# Substitutions at a nanobody interface with a replication initiator domain

A surface that mixes lysines and arginines with aromatic rings and open strand edges poses a compound problem: a binder must accommodate charge, cover nonpolar atoms and come close enough to pair backbones. The target here, a replication initiator A N-terminal domain-containing protein from Oscillospiraceae, presents such a site to a nanobody. All structures and binding effects below are computed predictions, not experimental findings.

Target sequence: MPKESNGRKYFFYLNTFYNWQKTNYVSGTAKLLYYEILGLFNEAKWPESIQLDNYRLMWMVDTRTERVAIAARDKLVKLGFIKYRKGHKGSPNEYILAEYTPQKVSMWSCTTARTI

Starting nanobody: QVQLVESGGGSVQAGGSLRLSCAASGQTDSLQIIGWFRQAPGKEREGVAALYLDDLSAYYADSVKGRFTVSLDNAKNTVYLQMNSLKPEDTALYYCAASEIATGLVGYPEFYDYWGQGTQVTVSA

This is the structural model for those sequences.
Amino acid sequence: MPKESNGRKYFFYLNTFYNWQKTNYVSGTAKLLYYEILGLFNEAKWPESIQLDNYRLMWMVDTRTERVAIAARDKLVKLGFIKYRKGHKGSPNEYILAEYTPQKVSMWSCTTARTI
Amino acid sequence: QVQLVESGGGSVQAGGSLRLSCAASGQTDSLQIIGWFRQAPGKEREGVAALYLDDLSAYYADSVKGRFTVSLDNAKNTVYLQMNSLKPEDTALYYCAASEIATGLVGYPEFYDYWGQGTQVTVSA
């Protein structure tokens, strides 16, 4: 049984995130979301992606406020820990784990764009 | 799929301004990120700015921060790059690019699925 292969994947993602967060701030909600997503990947035996709708995200971080779950999701995206593709109407979004690369992500500054 | 068409390039003296446009057509509902890139002769293509379409947050390379601004016209499916205080170093072929995947690696060309043909910007001293 290839349990060591799955255990090595889980350990890799956990260590990468844990070592990063020792010197970088991320909210408790975003940390919880990431660990819950890793748990889902492990349970599913590390597929290329998993499908999650926004209500699943809310449950995973124990909020009734969709905006809170979405902000945590978006923070993990912008930090480079996860990626996602939008689902079509009625379909869940598709989530993909990304390998962390802090040098590539941290070089840019943020502002809010205007809508014309 | 998705087609991107840039426009608004041209020649301007240093200190001047230009506004580039990136018009998107096709299956644009799936797009998550619009990026602006540039390539000067003899240099590698580099990221300039990026816009996340879901929350309208914009990100800028340090070399253009404070001088360039991204905006969106939803009615026209068009993203603009307003370039102010232009310098000769900004001379390059400017590209619009789009991704269907929301990722944090917005400054890297390999993470974009669709590309425009480019529009030339020339800034004379």

In the starting model, the binder's CDR2 loop and nearby framework pair with the target's backbone between Ser109 and Ile116, while CDR2 side chains surround the helical target residue Lys78. CDR1 and CDR3 meet the target at Lys83 to Lys86, and CDR3 also reaches target Val77, Lys104 and Trp108. Each candidate is made from the best design so far and compared with it.

## CDR2 and CDR3 around the target helix

The first candidate carries Y59R, replacing a CDR2 tyrosine that rests against target Lys78, Trp108 and Cys110. It ranks lower than the starting design. The arginine keeps the latter two contacts but leaves Lys78, a loss that may matter in this background, although the contacts do not establish the cause.

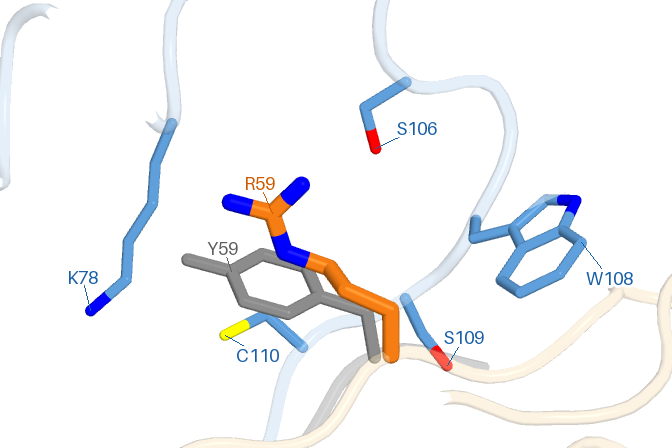
Y59R beside target Lys78, Trp108 and Cys110, with the old side chain gray, the new one orange and target residues blue. Each close-up shows one of several predicted models, with close polar atoms joined by dashes; a bond that most other predictions lack is treated as absent in the text.

D54L and G104F change a CDR2 aspartate that hydrogen-bonds to target Tyr84 near Asp74, and a CDR3 glycine whose backbone bonds to target Val77. The pair is predicted to destabilize the complex greatly. No reliable pose emerges; a phenyl ring may crowd the helix, but its effect cannot be separated from the leucine's.

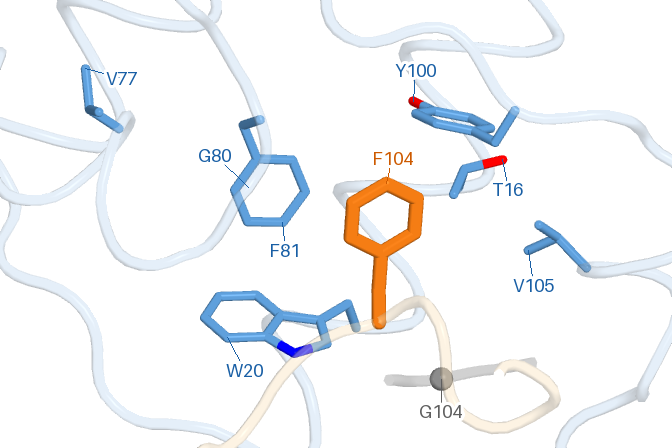
G104F with target Trp20, Val77, Phe81 and Val105.

The next candidate combines L31V, A58S and Y59W. Binder Leu31 grazes target Lys86, binder Ala58 pairs with the backbone of target Thr111 and touches Ala113, and binder Tyr59 lies against target Lys78, Trp108 and Cys110. It ranks far lower, and its placement is too uncertain to implicate any one substitution.

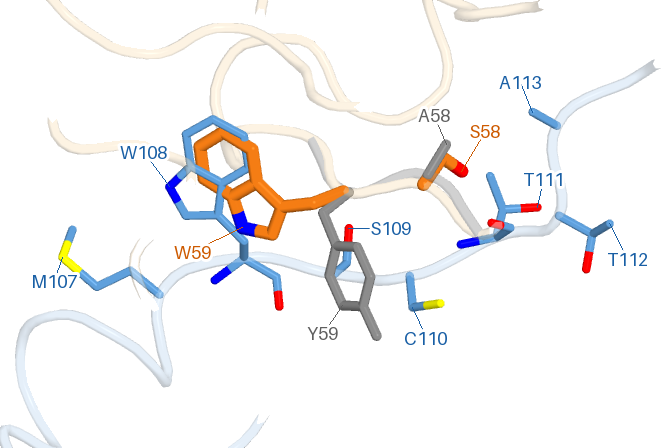
Y59W and A58S overlaid on the earlier design's pose, near target Trp108, Cys110 and Thr111.

G104D alone puts a carboxylate on the binder glycine that bonds to target Val77. This is expected to hurt severely. There is no dependable structure to inspect, but burying a charge so close to the target's backbone would plausibly be costly.

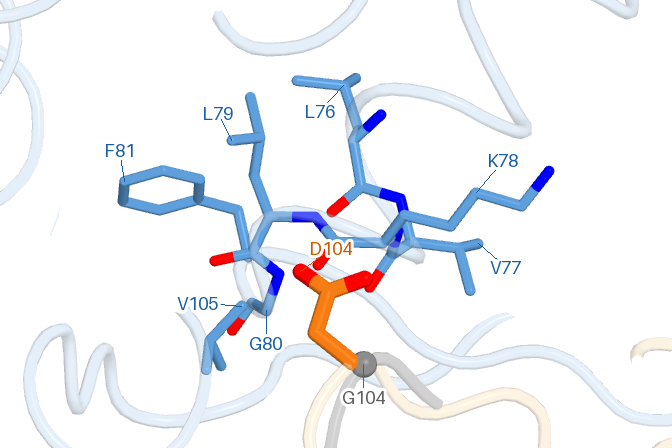
G104D overlaid on the earlier design's pose, beside target Val77, Lys78 and Gly80.

In CDR2, S57D replaces a serine hydrogen-bonded to target Lys78. The candidate ranks higher and becomes the best design so far. Binder Asp57 forms a salt bridge with that lysine and sits against both it and target Cys110, while binder Ser71 loses contact with target Arg114. Exchanging a neutral hydrogen bond for a charge pair probably explains the gain.

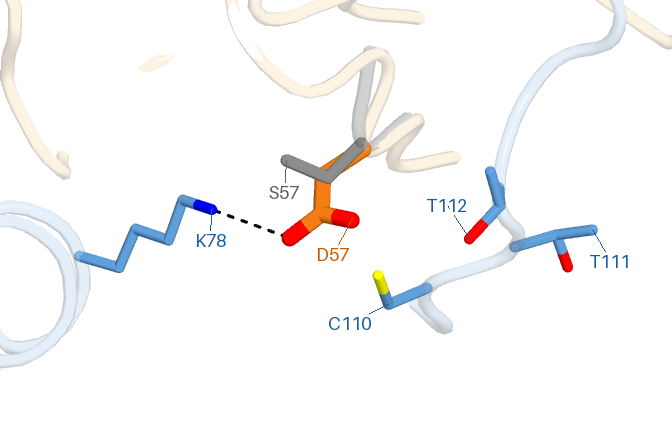
S57D with target Lys78 and Cys110.

## Contacts around target Tyr84 and Trp108

Q32L, D57I and A102R together alter a CDR1 glutamine touching target Tyr84 and Lys86, the aspartate just paired with target Lys78, and a CDR3 alanine whose backbone bonds to Tyr84. The result ranks far lower, with no well-defined binding mode. Isoleucine cannot keep the salt bridge, and arginine brings positive charge toward a basic strand, so either could contribute.

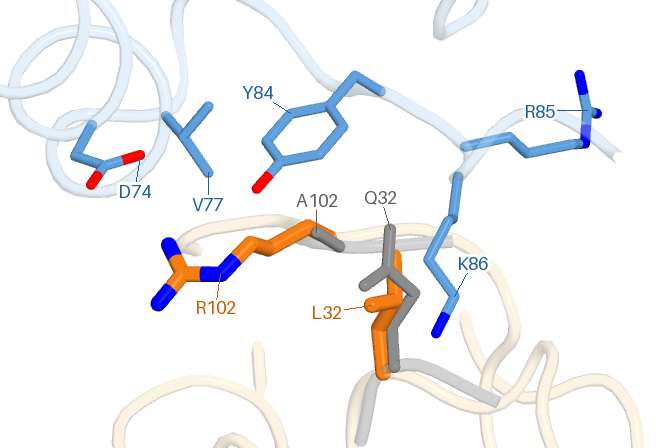
A102R and Q32L with target Tyr84, Arg85 and Lys86.

V106I enlarges a CDR3 valine that leans on target Trp108. The ranking is essentially unchanged, and the substitution is set aside. Isoleucine meets the same ring, suggesting that the extra carbon adds little. Elsewhere, binder Asp54 gives up a salt bridge with target Lys86 and approaches target Asp74.

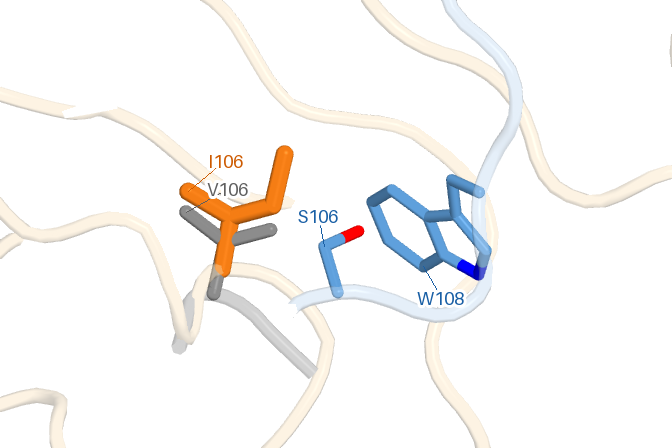
V106I beside target Ser106 and Trp108.

D54S and G104A replace that aspartate, which pairs with target Lys86 in the best design so far, and the glycine bonded to target Val77. Together they are predicted to stabilize the complex, and both are carried forward. Binder Ser54 hydrogen-bonds to target Arg73 and Asp74, while binder Ala104 fits against target Lys78 and Val105. A neutral hydroxyl may suit the helix's mixed charges, and a methyl group may fit where phenylalanine or aspartate would not, but neither effect is isolated.

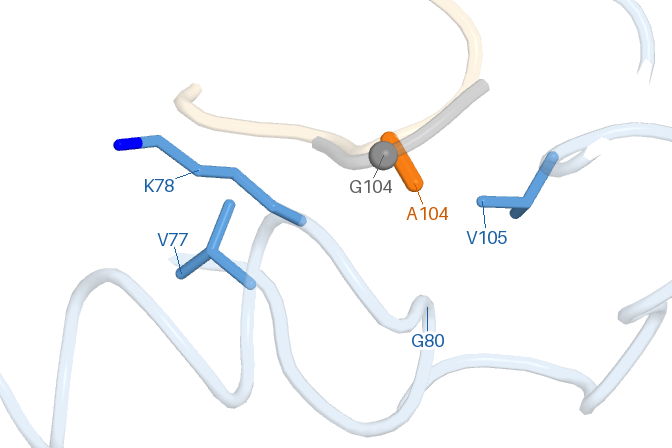
G104A among target Val77, Lys78, Gly80 and Val105.

The following candidate joins Q32L, V106I and F111A. Binder Gln32 now touches and hydrogen-bonds to target Tyr84, binder Val106 contacts target Trp108, and binder Phe111 has no persistent target partner. It ranks higher, and all three substitutions are retained. The new leucine lies along target Tyr84, Arg85 and Lys86, the isoleucine stays on Trp108, and the alanine makes no steady contact. Broader nonpolar packing by the leucine is a plausible explanation, since V106I alone was neutral earlier, though an indirect effect of F111A remains possible.

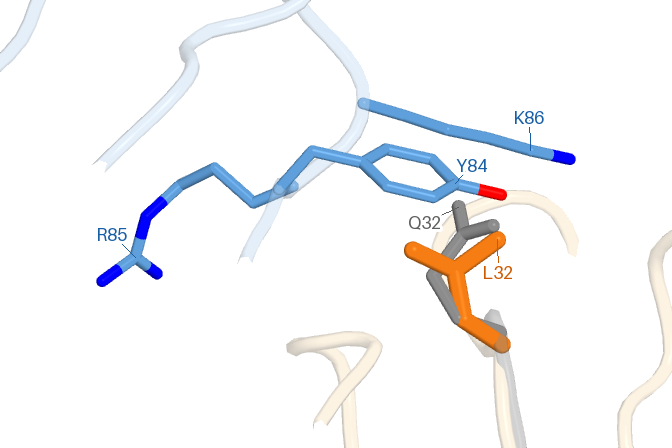
Q32L alongside target Tyr84, Arg85 and Lys86.

With A50V, D55W and E100K, the affected binder residues are Ala50, which brushes target Trp108; Asp55, which forms a salt bridge with target Lys78 near Asp74; and Glu100, which skims target Tyr84 to Lys86. The combination is expected to hurt greatly and yields no credible pose. Removing two acids and adding a lysine probably works against this basic surface, although added bulk could also matter.

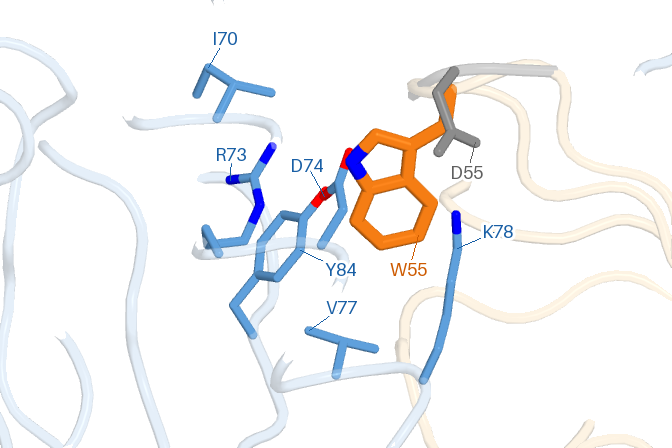
D55W overlaid on the earlier design's pose, near target Asp74, Lys78 and Tyr84.

## The target strands and neighboring loops

L56F, A58L and Y59K all fall in CDR2, where Leu56 and Ala58 pair with the backbone of target Ala113 and Thr111, and the tyrosine covers target Lys78 and Trp108 to Cys110. This candidate ranks about level and is not adopted. The phenylalanine and leucine make no steady target contact, the lysine retains only Trp108, and the binder framework releases target Ser109. The contacts do not explain why these losses cost so little.

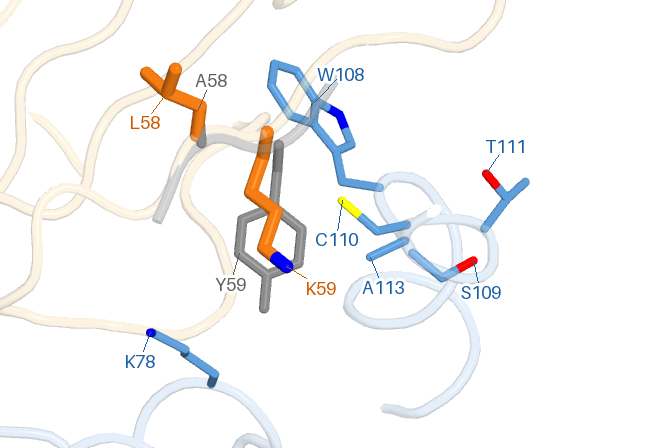
Y59K and A58L with target Lys78, Trp108, Thr111 and Ala113.

L31N and I106L exchange a CDR1 leucine at the fringe of target Lys86 and the CDR3 isoleucine on target Trp108. They are predicted to destabilize the complex markedly. The asparagine only grazes target Tyr84, and the new leucine still meets Trp108, but binder Leu32, Ser54 and Tyr59 lose contacts with target Arg85, Arg73 and Lys78, respectively. Such scattered losses suggest that the loops shift, through either substitution or both.

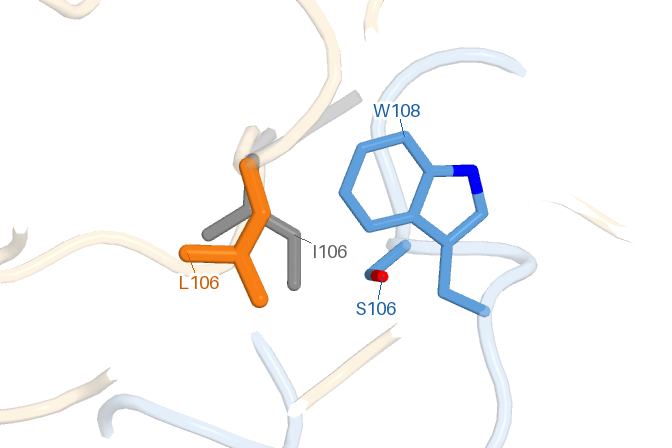
I106L next to target Ser106 and Trp108.

L32D, I101M and A102V surround one target strand: the leucine spans target Tyr84 to Lys86, the isoleucine touches Lys83 and Arg85, and the alanine pairs with Tyr84. The candidate ranks far lower. Binder Met101 gains target Tyr84 and Ile96, binder Val102 preserves the backbone bond, and new salt bridges reach target Arg85. However, binder Asp32 touches only target Lys86, and binder Ala104 loses its backbone bond to target Val77. Poorer packing there and a looser hold on the helix may outweigh the additions.

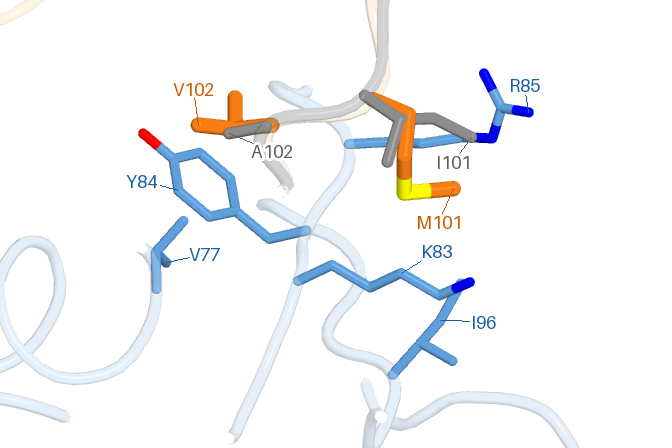
I101M and A102V with target Lys83, Tyr84, Arg85 and Ile96.

Within CDR3, A102F, L105F and Y108I replace the alanine on target Tyr84, a leucine on target Lys104, and a tyrosine that touches Lys104 and bonds to the backbone of target Gln103. The set is expected to hurt substantially. Binder Phe102 keeps Tyr84 and reaches target Asp74 and Val77, binder Phe105 moves to target Ala98 and Val105, and binder Ile108 disengages. Binder Ser54 also loses its hydrogen bonds to the helix, so the new packing may come at the expense of polar contacts.

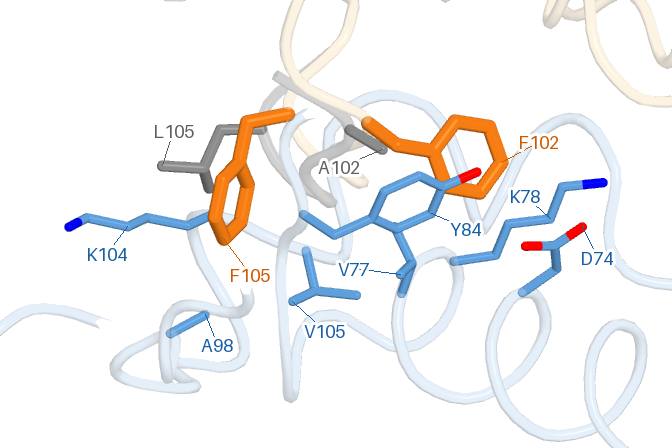
A102F and L105F with target Asp74, Val77, Tyr84, Ala98 and Val105.

S30M, I101R and I106Y change a CDR1 serine lightly touching target Lys86, the isoleucine across target Lys83 and Arg85, and the isoleucine on target Trp108. This combination ranks far lower and cannot be placed with confidence. Repulsion between the arginine and the basic strand, or crowding by the tyrosine, could be responsible.

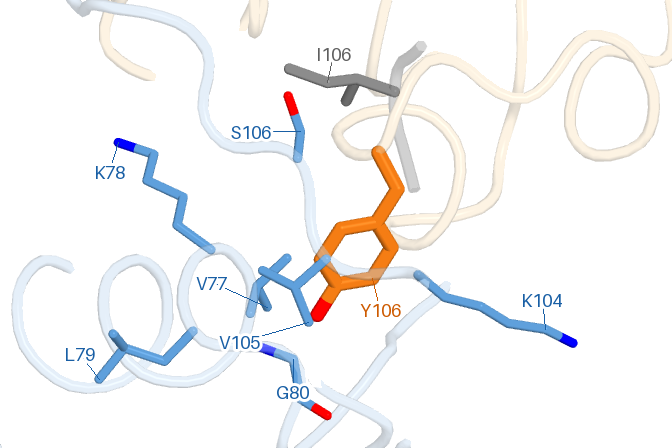
I106Y overlaid on the earlier design's pose, near target Lys78, Val105 and Ser106.

Y59S removes the CDR2 ring that contacts target Lys78, Trp108, Ser109 and Cys110. Predicted stability hardly changes, and the tyrosine stays. Serine touches only Trp108, and binder Tyr60 and Lys65 lose their contacts with target Ser109. As with the candidate containing Y59K, the ring appears dispensable in this background, perhaps because binder Asp57 and Ala104 now also engage Lys78.

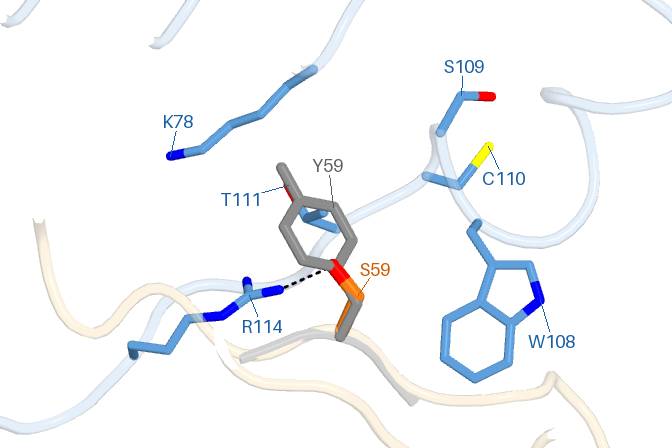
Y59S with target Lys78, Trp108, Ser109 and Cys110.

G107F adds a ring to a CDR3 glycine in marginal contact with target Trp108. The candidate ranks about the same and is not kept. The phenylalanine reaches target Thr111, while binder Tyr59 and Ala61 leave Trp108 and binder Tyr60 loses its backbone bond to target Ser109. The gain and losses may roughly cancel.

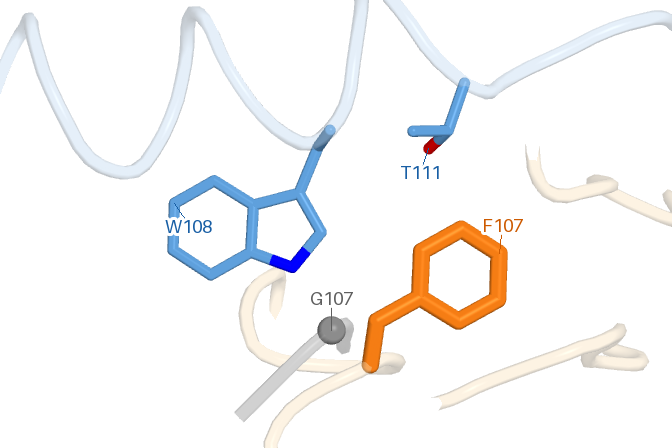
G107F near target Trp108 and Thr111.

## The interface as a whole

The best design overall carries Q32L, D54S, S57D, G104A, V106I and F111A. It ranks far higher than the starting nanobody, and its interface is predicted with confidence.

Final nanobody: QVQLVESGGGSVQAGGSLRLSCAASGQTDSLLIIGWFRQAPGKEREGVAALYLSDLDAYYADSVKGRFTVSLDNAKNTVYLQMNSLKPEDTALYYCAASEIATALIGYPEAYDYWGQGTQVTVSA

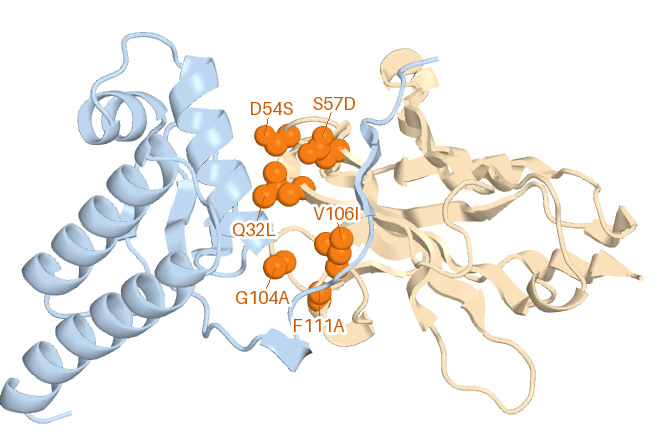
The final complex, with the target pale blue, the binder pale orange and side chains that differ from the start shown as orange spheres.

The predictions favor a binder that offers acidic side chains to target Lys78 from positions 55 and 57, with Asp57 the only gain isolated by a single substitution. On the evidence of combined changes, they also favor a small neutral hydroxyl at binder position 54, alanine at 104, and leucine at 32 along target Tyr84 to Lys86. Valine or isoleucine at binder position 106 suits target Trp108. Backbone bonds from binder Ala102 and Ala104 hold CDR3 to target Tyr84 and Val77, whereas binder Tyr59 and the pairing with target Ser109 appear more negotiable in the improved design.

The predictions disfavor aspartate at binder position 104 and, at least in the starting design, arginine at 59. Less conclusively, because the substitutions came in groups, they disfavor removing the acids around target Lys78, adding positive charge at binder positions 100 to 102, and placing large rings at binder positions 102, 104 or 106.